# Designing a minibinder against a PadR-like regulator

Target, a PadR-like family transcriptional regulator from bacteria: MADVAQLSTGLRRGTLEFCVLAMVEHEDRYGTEIVRRLGDEPNLAASEGTIYPLLSRLRRAGWLDSKWSESPSGPPRRYYALTDDGRSALTHFRAEWTSFRQTVDRLVGTGEQ

Starting binder, 63 residues long and the first parent sequence: SDELVAKAKKLVKKYGKESGKPAVIILVLEAMDELNIEVEAEDEDPDLAAYKYAKALLEKLAQ

Computed backbone of the complex, before any changes:
């Protein structure tokens, strides 16, 4: 049980960052929206504790930009946008994922026709 | 680090009861990165470990 959880965490972390990039590909989004939407996906095991640090890492990598949106009654909300570098990373991931997914499906026996 | 604690204290002073919200936790996370502060993450995701650390720091200072 614990060993399976560790393996699954590594797989999710490696792919989750590109799910985040895809969510901001066509429109900028608040971090709260990203967390909510990815948290609704049952197989991603995404939570604020995994998504917010990931957003910070993607910004440091130059794949996301962020802005603060002022709030009248609390801390400002952080608003995320895809950079040109992030768009390039996402495009590259899509190509690599397609090939990788097909290979894994074939070898593991989970493939569709 | 004294610099990280000083930053977190300013954030708690500025945001009061709202200091535990993700927007403030993110500011601490970003300060940790700028200061090259890493948190040990034995059997857990390093991102989660850093998030927990930042959250705990703010909670401690908000007491």

Every structure and every binding outcome in these notes is computed; none has been measured.

## 1. P22Q + I26Y + L27V + L29W

Should P22Q + I26Y + L27V + L29W be made, recognition of the target is predicted to deteriorate, so the parent sequence stays. All four positions lie on the binder's helix 2. The mutations exchange a proline for a polar side chain, trim one aliphatic residue and turn two others into large aromatics. Neither parent nor variant is modelled in a pose that can be trusted, so contacts cannot explain the result.

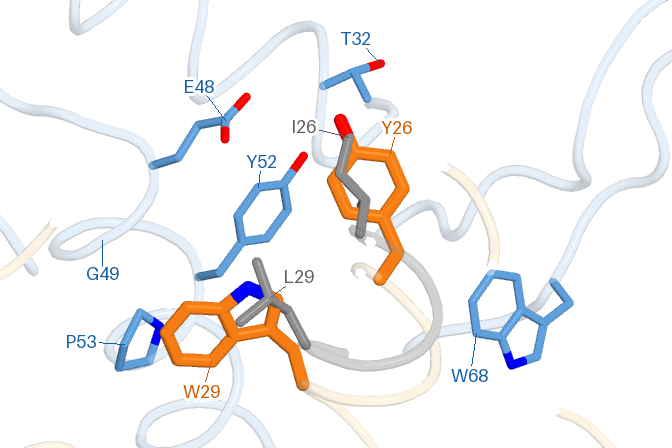
Close-up of I26Y and L29W, with the old side chains gray, the new ones orange and the target's T32, E48, G49, Y52, P53 and W68 blue; the old binder is laid onto the new pose. These views use one predicted model apiece and draw its polar contacts as dashes; the text goes by what most predictions agree on, which may be fewer bonds.

## 2. I26R + D47Y

In terms of binding the target, I26R + D47Y presumably makes the binder inferior to the parent sequence, which is kept. I26R puts a positive charge on helix 2 in place of a greasy side chain, while D47Y trades a negative charge on helix 3 for an aromatic ring. Again no dependable pose exists before or after, and the two effects cannot be separated.

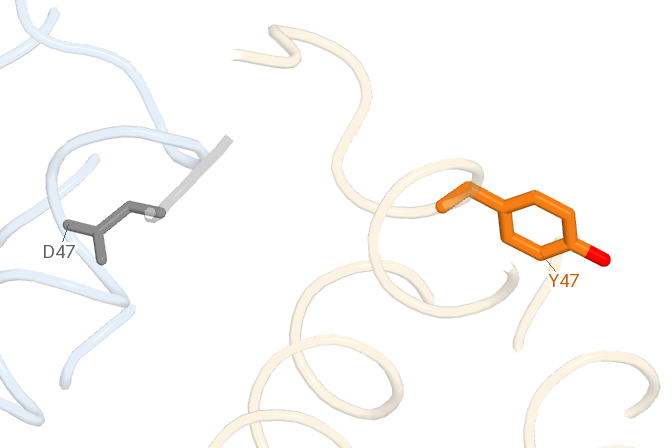
Close-up of D47Y, the old binder laid onto the new pose, with no target residue close enough to be drawn.

## 3. D47A + Y51F

For the D47A + Y51F variant, the predicted binding affinity declines, and the parent sequence is unchanged. Both positions are on helix 3. D47A removes a charge and most of the side chain; Y51F keeps the ring but loses the hydroxyl. With no reliable placement on the target for either version, the loss has no explanation in the contacts.

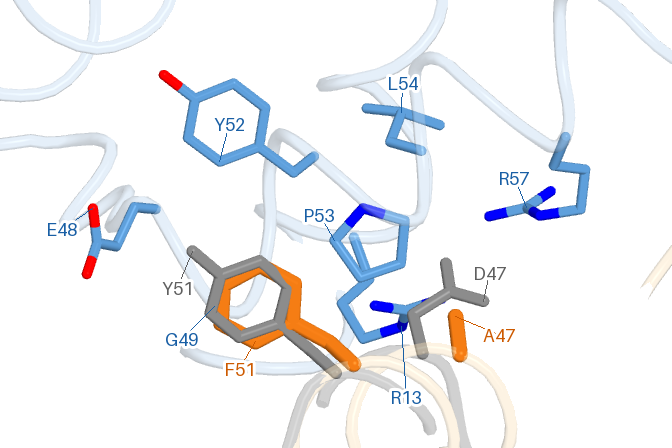
Close-up of D47A and Y51F, with the target's R13, E48, G49, Y52, P53, L54 and R57.

## 4. L29E + K55R

The model estimates that L29E + K55R diminishes binding, so this variant is also set aside. L29E places a negative charge on helix 2 where a hydrophobic residue was, whereas K55R, on helix 3, preserves positive charge in a bulkier form. The interface remains unresolved in both versions, which leaves the cause open.

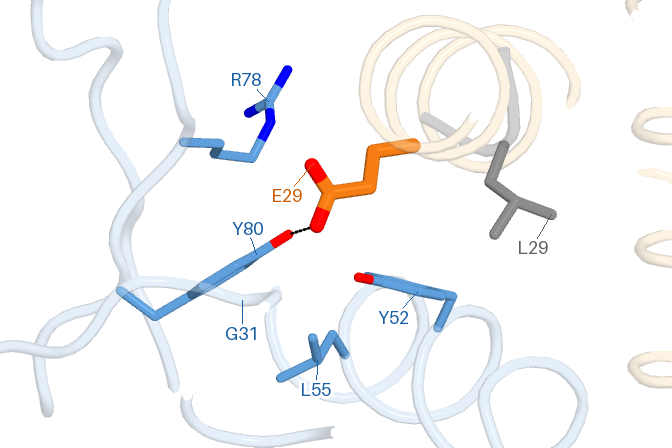
Close-up of L29E, the old binder laid onto the new pose, with the target's G31, Y52, L55, R78 and Y80.

## 5. E42D + L48E

Taken on its own, the E42D + L48E variant may well bind the target more tightly than the parent sequence, according to the prediction, and it becomes the new parent. The parent offers no trustworthy contacts for comparison. In the variant, E48 on the binder's helix 3 hydrogen-bonds to the target's S47 and T50, packs against G49 and T50, and shares a backbone-to-backbone hydrogen bond with G49. D42, in a loop, has no lasting contact. A polar, charged side chain plausibly suits the polar S47 and T50 better than leucine does.

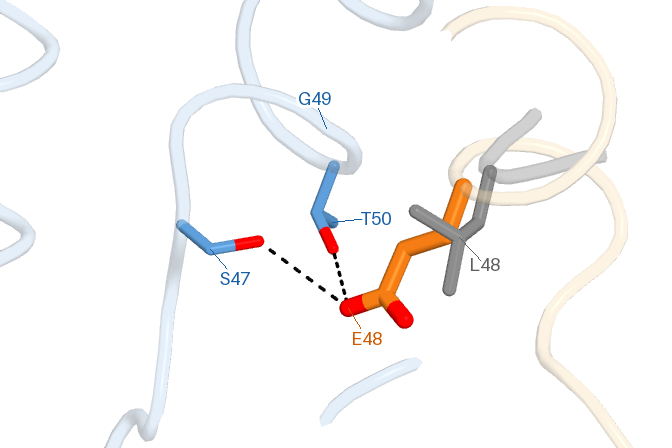
Close-up of L48E, with the target's S47, G49 and T50.

## 6. D33E + E34Q

Introduced into this binder, D33E + E34Q is a predicted improvement for binding, and both mutations are carried forward. On helix 2, D33 hydrogen-bonds to the target's S56 and lies against R60. E33 instead packs on S56 and R57; the backbone hydrogen bond to R60 persists. Position 34 only grazes R59 and R60 either way. Elsewhere, the binder's K21 gains a salt bridge with the target's E48, but K21 and E18 give up packing on P75, and P22 gives up Y52. The longer glutamate may reach its neighbours differently, though the mixed changes do not settle the cause.

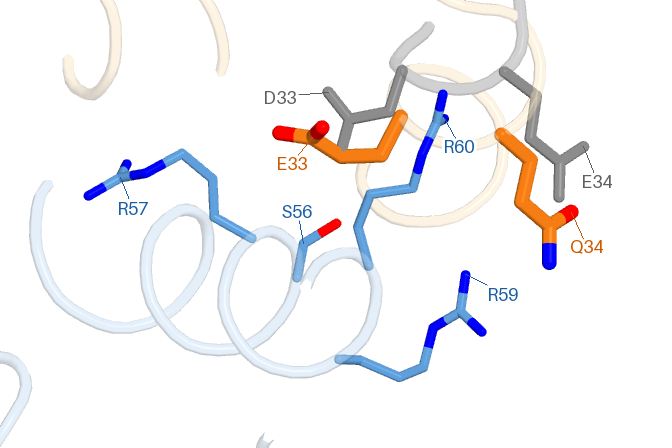
Close-up of D33E and E34Q, with the target's S56, R57, R59 and R60.

## 7. S19D + I26Q

Should S19D + I26Q be made, recognition of the target is predicted to improve, and this variant becomes the parent sequence. On helix 2, I26 packs against the target's Y52, W68 and R78. Q26 keeps all three and adds a hydrogen bond to Y80, a gain that fits its polar amide. Residue 19 touches P75 only lightly before and after. The whole pose also shifts: E30 gains a hydrogen bond to W68 and packing on W68 and R78, while A23 and L29 lose contacts. The benefit therefore cannot be assigned to Q26 alone.

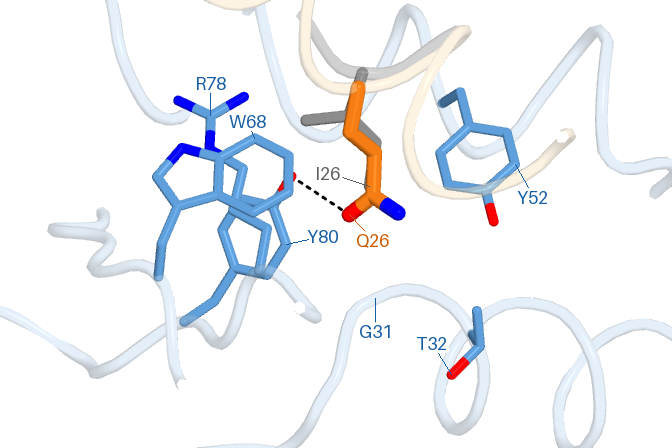
Close-up of I26Q, with the target's G31, T32, Y52, W68, R78 and Y80.

## 8. E18D + G20A + L27M + D47Y

In terms of binding the target, E18D + G20A + L27M + D47Y presumably makes the binder superior to the parent sequence, and all four mutations are kept. On helix 3, D47 forms a salt bridge with the target's R60 and packs on P53, S56, R57 and R60. Y47 retains the packing on the first three and meets R60 through a hydrogen bond. On helix 2, M27 still packs on W68, A20 just reaches P75, and D18 has no stable contact. Tyrosine plausibly suits this mixed patch by pairing a ring with a polar hydroxyl, but the four mutations were not tested separately.

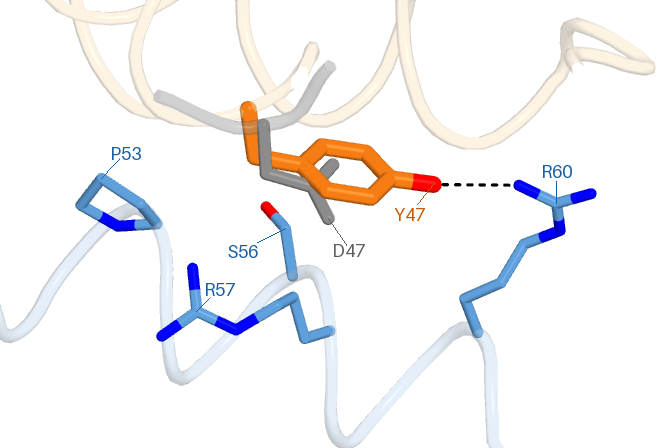
Close-up of D47Y, with the target's P53, S56, R57 and R60.

## 9. L29E + L35F

For the L29E + L35F variant, the predicted binding affinity declines sharply, so the parent sequence stands. L29 on helix 2 packs on the target's Y52 and S56. E29 loses Y52, though it gains salt bridges with R59 and R78. Nearby, E33 loses its hydrogen bond to S56 and its packing on S56 and R59. Position 35, in a loop, has no steady contact in either version. The new charge pairs apparently do not repay the disruption.

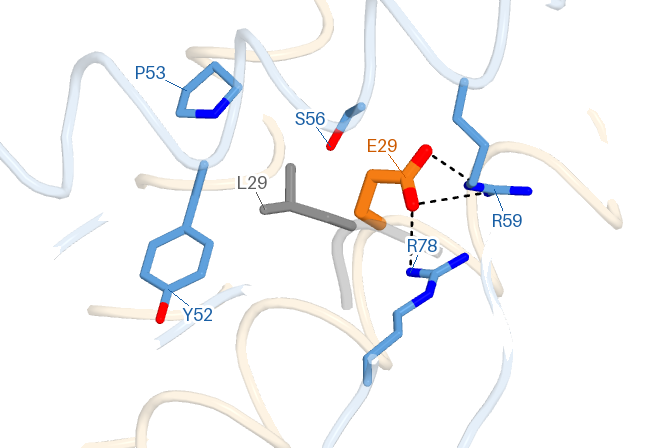
Close-up of L29E, with the target's Y52, P53, S56, R59 and R78.

## 10. Y15A + E48D

The model estimates that Y15A + E48D greatly diminishes binding, and neither mutation is kept. On helix 1, Y15 hydrogen-bonds to the backbone of the target's G74 and packs on G74 and P75. On helix 3, the binder's E48 packs on P53. The variant has no trustworthy pose. Alanine has neither a ring nor a hydroxyl to replace what Y15 supplies, a likely factor, although E48D may contribute.

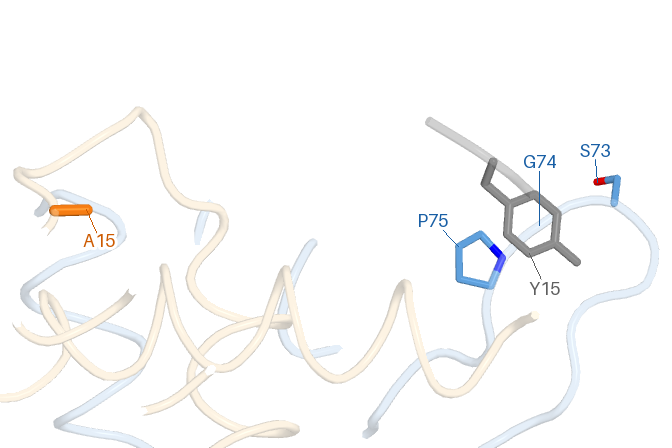
Close-up of Y15A, the variant laid onto the earlier design's pose, with the target's S73, G74 and P75.

## 11. E33D + D45E

Taken on its own, the E33D + D45E variant may well bind the target less tightly than the parent sequence, the model suggests, so the parent remains. E33 hydrogen-bonds to the target's S56, packs on S56 and R59, and forms salt bridges with R59 and R78. D33 keeps R59 but exchanges R78 for R60, with a backbone hydrogen bond there, and loses S56. In the loop, D45 has a salt bridge with R57 that E45 lacks. Both mutations preserve charge, so side-chain length probably matters here.

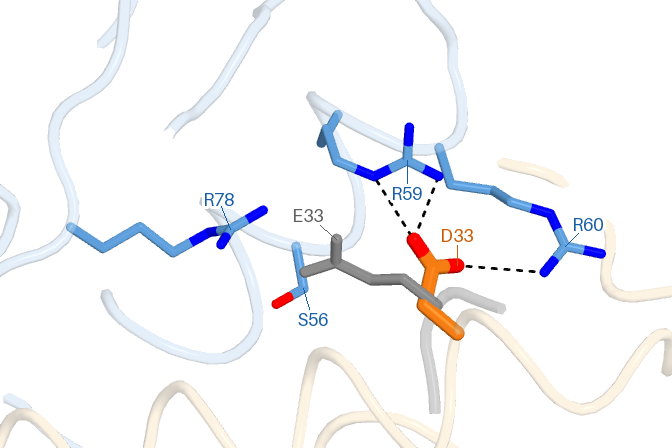
Close-up of E33D, with the target's S56, R59, R60 and R78.

## 12. I37L + Y51N

Introduced into this binder, I37L + Y51N is a severe predicted setback for binding, and the parent sequence is retained. Y51 on helix 3 hydrogen-bonds to the target's E48 and packs on E48, G49, Y52 and P53; N51 keeps only P53. In the loop, residue 37 loses its backbone hydrogen bond to R60. Asparagine is smaller and has no aromatic ring, which may explain the shrunken contact at 51, but the share due to I37L is unknown.

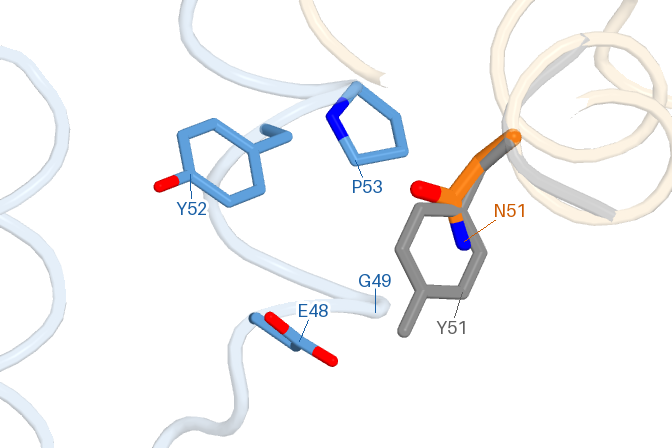
Close-up of Y51N, with the target's E48, G49, Y52 and P53.

## 13. Y47L + Y51V

Should Y47L + Y51V be made, recognition of the target is predicted to deteriorate badly, so the parent sequence carries on. L47 still packs on the target's P53 and R57 but loses S56 and the hydrogen bond to R60. V51 keeps P53 alone, losing E48, G49 and Y52. Both replacements are hydrophobic yet lack a ring and a hydroxyl, so greasiness by itself seems insufficient at this pair of positions.

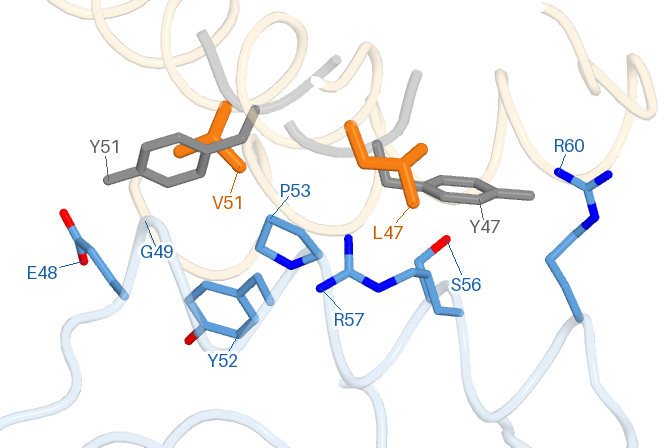
Close-up of Y47L and Y51V, with the target's E48, G49, Y52, P53, S56, R57 and R60.

## 14. L11I + Y51K

In terms of binding the target, L11I + Y51K presumably makes the binder far inferior to the parent sequence, which is kept. L11 on helix 1 packs on the target's P75, and Y51 makes the broad contact already described around E48. No dependable pose survives the change. Lysine's positive charge could in principle suit E48, but it cannot replace an aromatic ring; L11I may also play a part.

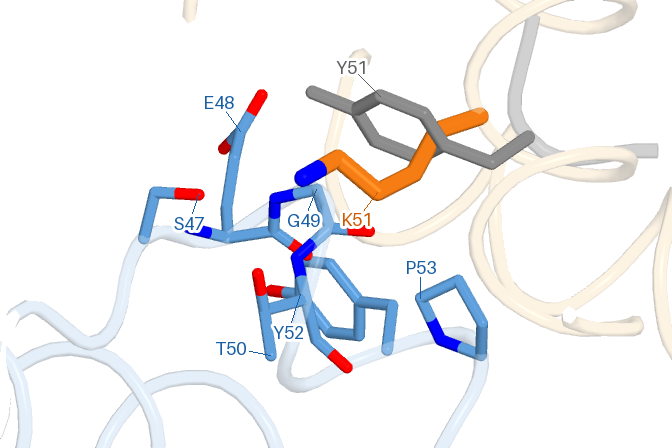
Close-up of Y51K, the variant laid onto the earlier design's pose, with the target's S47, E48, G49, T50, Y52 and P53.

## 15. E30Q + E48N

For the E30Q + E48N variant, the predicted binding affinity holds roughly steady, and the parent sequence is not replaced. Q30 on helix 2 keeps the hydrogen bond to the target's W68 and the packing on W68 and R78. N48 on helix 3 has only slight contact with P53 and R57, where E48 packs on P53. Negative charge appears dispensable for the contacts at position 30.

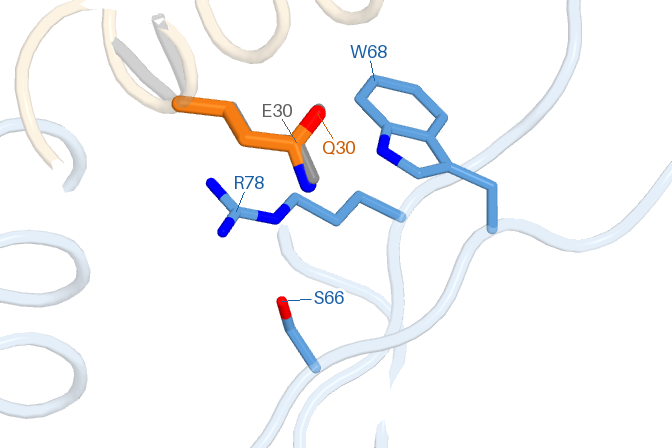
Close-up of E30Q, with the target's S66, W68 and R78.

## 16. L11F + Q26M + L29D + E33H

The model estimates that L11F + Q26M + L29D + E33H strongly diminishes binding, and the parent sequence stays. F11 moves from the target's P75 to P76. M26 loses Y52 and the hydrogen bond to Y80. D29 trades packing on Y52 and S56 for a hydrogen bond to S56 and a salt bridge with R59. H33 keeps only packing on R59, perhaps because histidine lacks glutamate's negative charge. Four simultaneous mutations leave the blame shared.

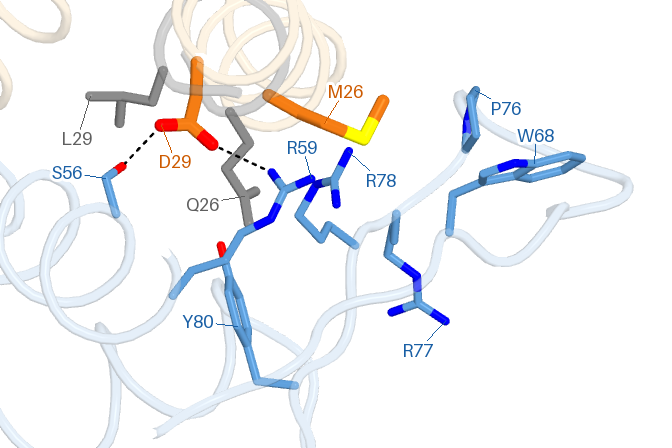
Close-up of Q26M and L29D, with the target's S56, R59, W68, P76, R77, R78 and Y80.

## 17. L11W + Y15E + I25V + Y47F

Taken on its own, the L11W + Y15E + I25V + Y47F variant may well bind the target much less tightly than the parent sequence, by the model's estimate, and is not adopted. The parent's L11 and Y15 meet the target's P75 and G74, I25 packs on Y52, and Y47 holds the P53 to R60 patch. The variant has no trusted pose. Y15E swaps an aromatic for a charge and Y47F drops a hydroxyl, both plausible harms, but nothing isolates either.

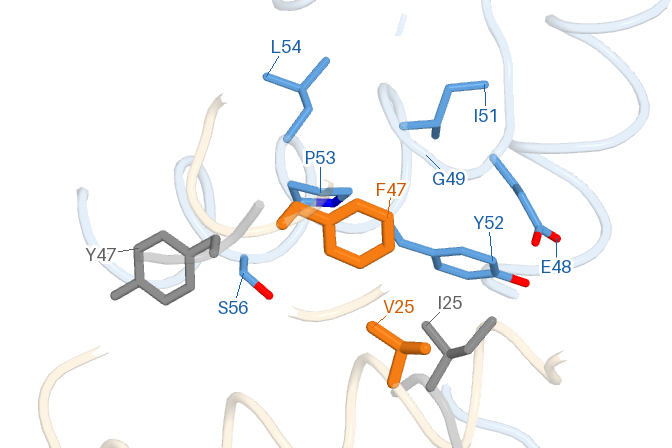
Close-up of I25V and Y47F, the variant laid onto the earlier design's pose, with the target's E48, G49, I51, Y52, P53, L54 and S56.

## The best design and what this target wants

The overall best is the variant from section 8, predicted to bind far better than the starting binder: SDELVAKAKKLVKKYGKDDAKPAVIQMVLEAMEQLNIEVEADDEDPYEAAYKYAKALLEKLAQ

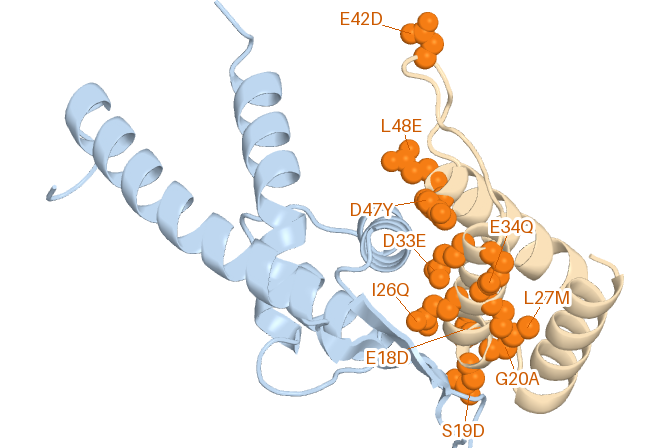
The whole final complex, with the target pale blue, the binder pale orange and the side chains that differ from the start shown as orange spheres.

The predictions favor tyrosines at three binder positions: Y15 against the target's G74 and P75, Y47 across P53, S56, R57 and R60, and Y51 around E48, G49, Y52 and P53. Every replacement tried once these contacts were in place scored as a large loss, though always alongside other mutations.

On helix 2, the middle of the interface favors a hydrophobic residue at 29, facing Y52 and S56; acidic replacements there fared poorly each time, again in company. Q26 combines packing with a hydrogen bond to Y80, and M27 covers W68. At 33, glutamate is favored over aspartate or histidine for meeting S56, R59 and R78. Position 30 tolerates glutamine, at least when paired with E48N, so that pair's glutamates look less critical.

Around the edge, K21 and K55 both form salt bridges with the target's E48, and D45 pairs with R57, so matching charge to charge is sensible. L11 adds packing on P75, and none of its replacements came through in a successful variant.

What to avoid, on these predictions, is trading a side chain that combines packing with a polar contact for one that offers only charge or only grease. New salt bridges did not rescue position 29. Since most mutations were tested in groups, single changes at 15, 29, 47 and 51 would be the most informative next comparisons.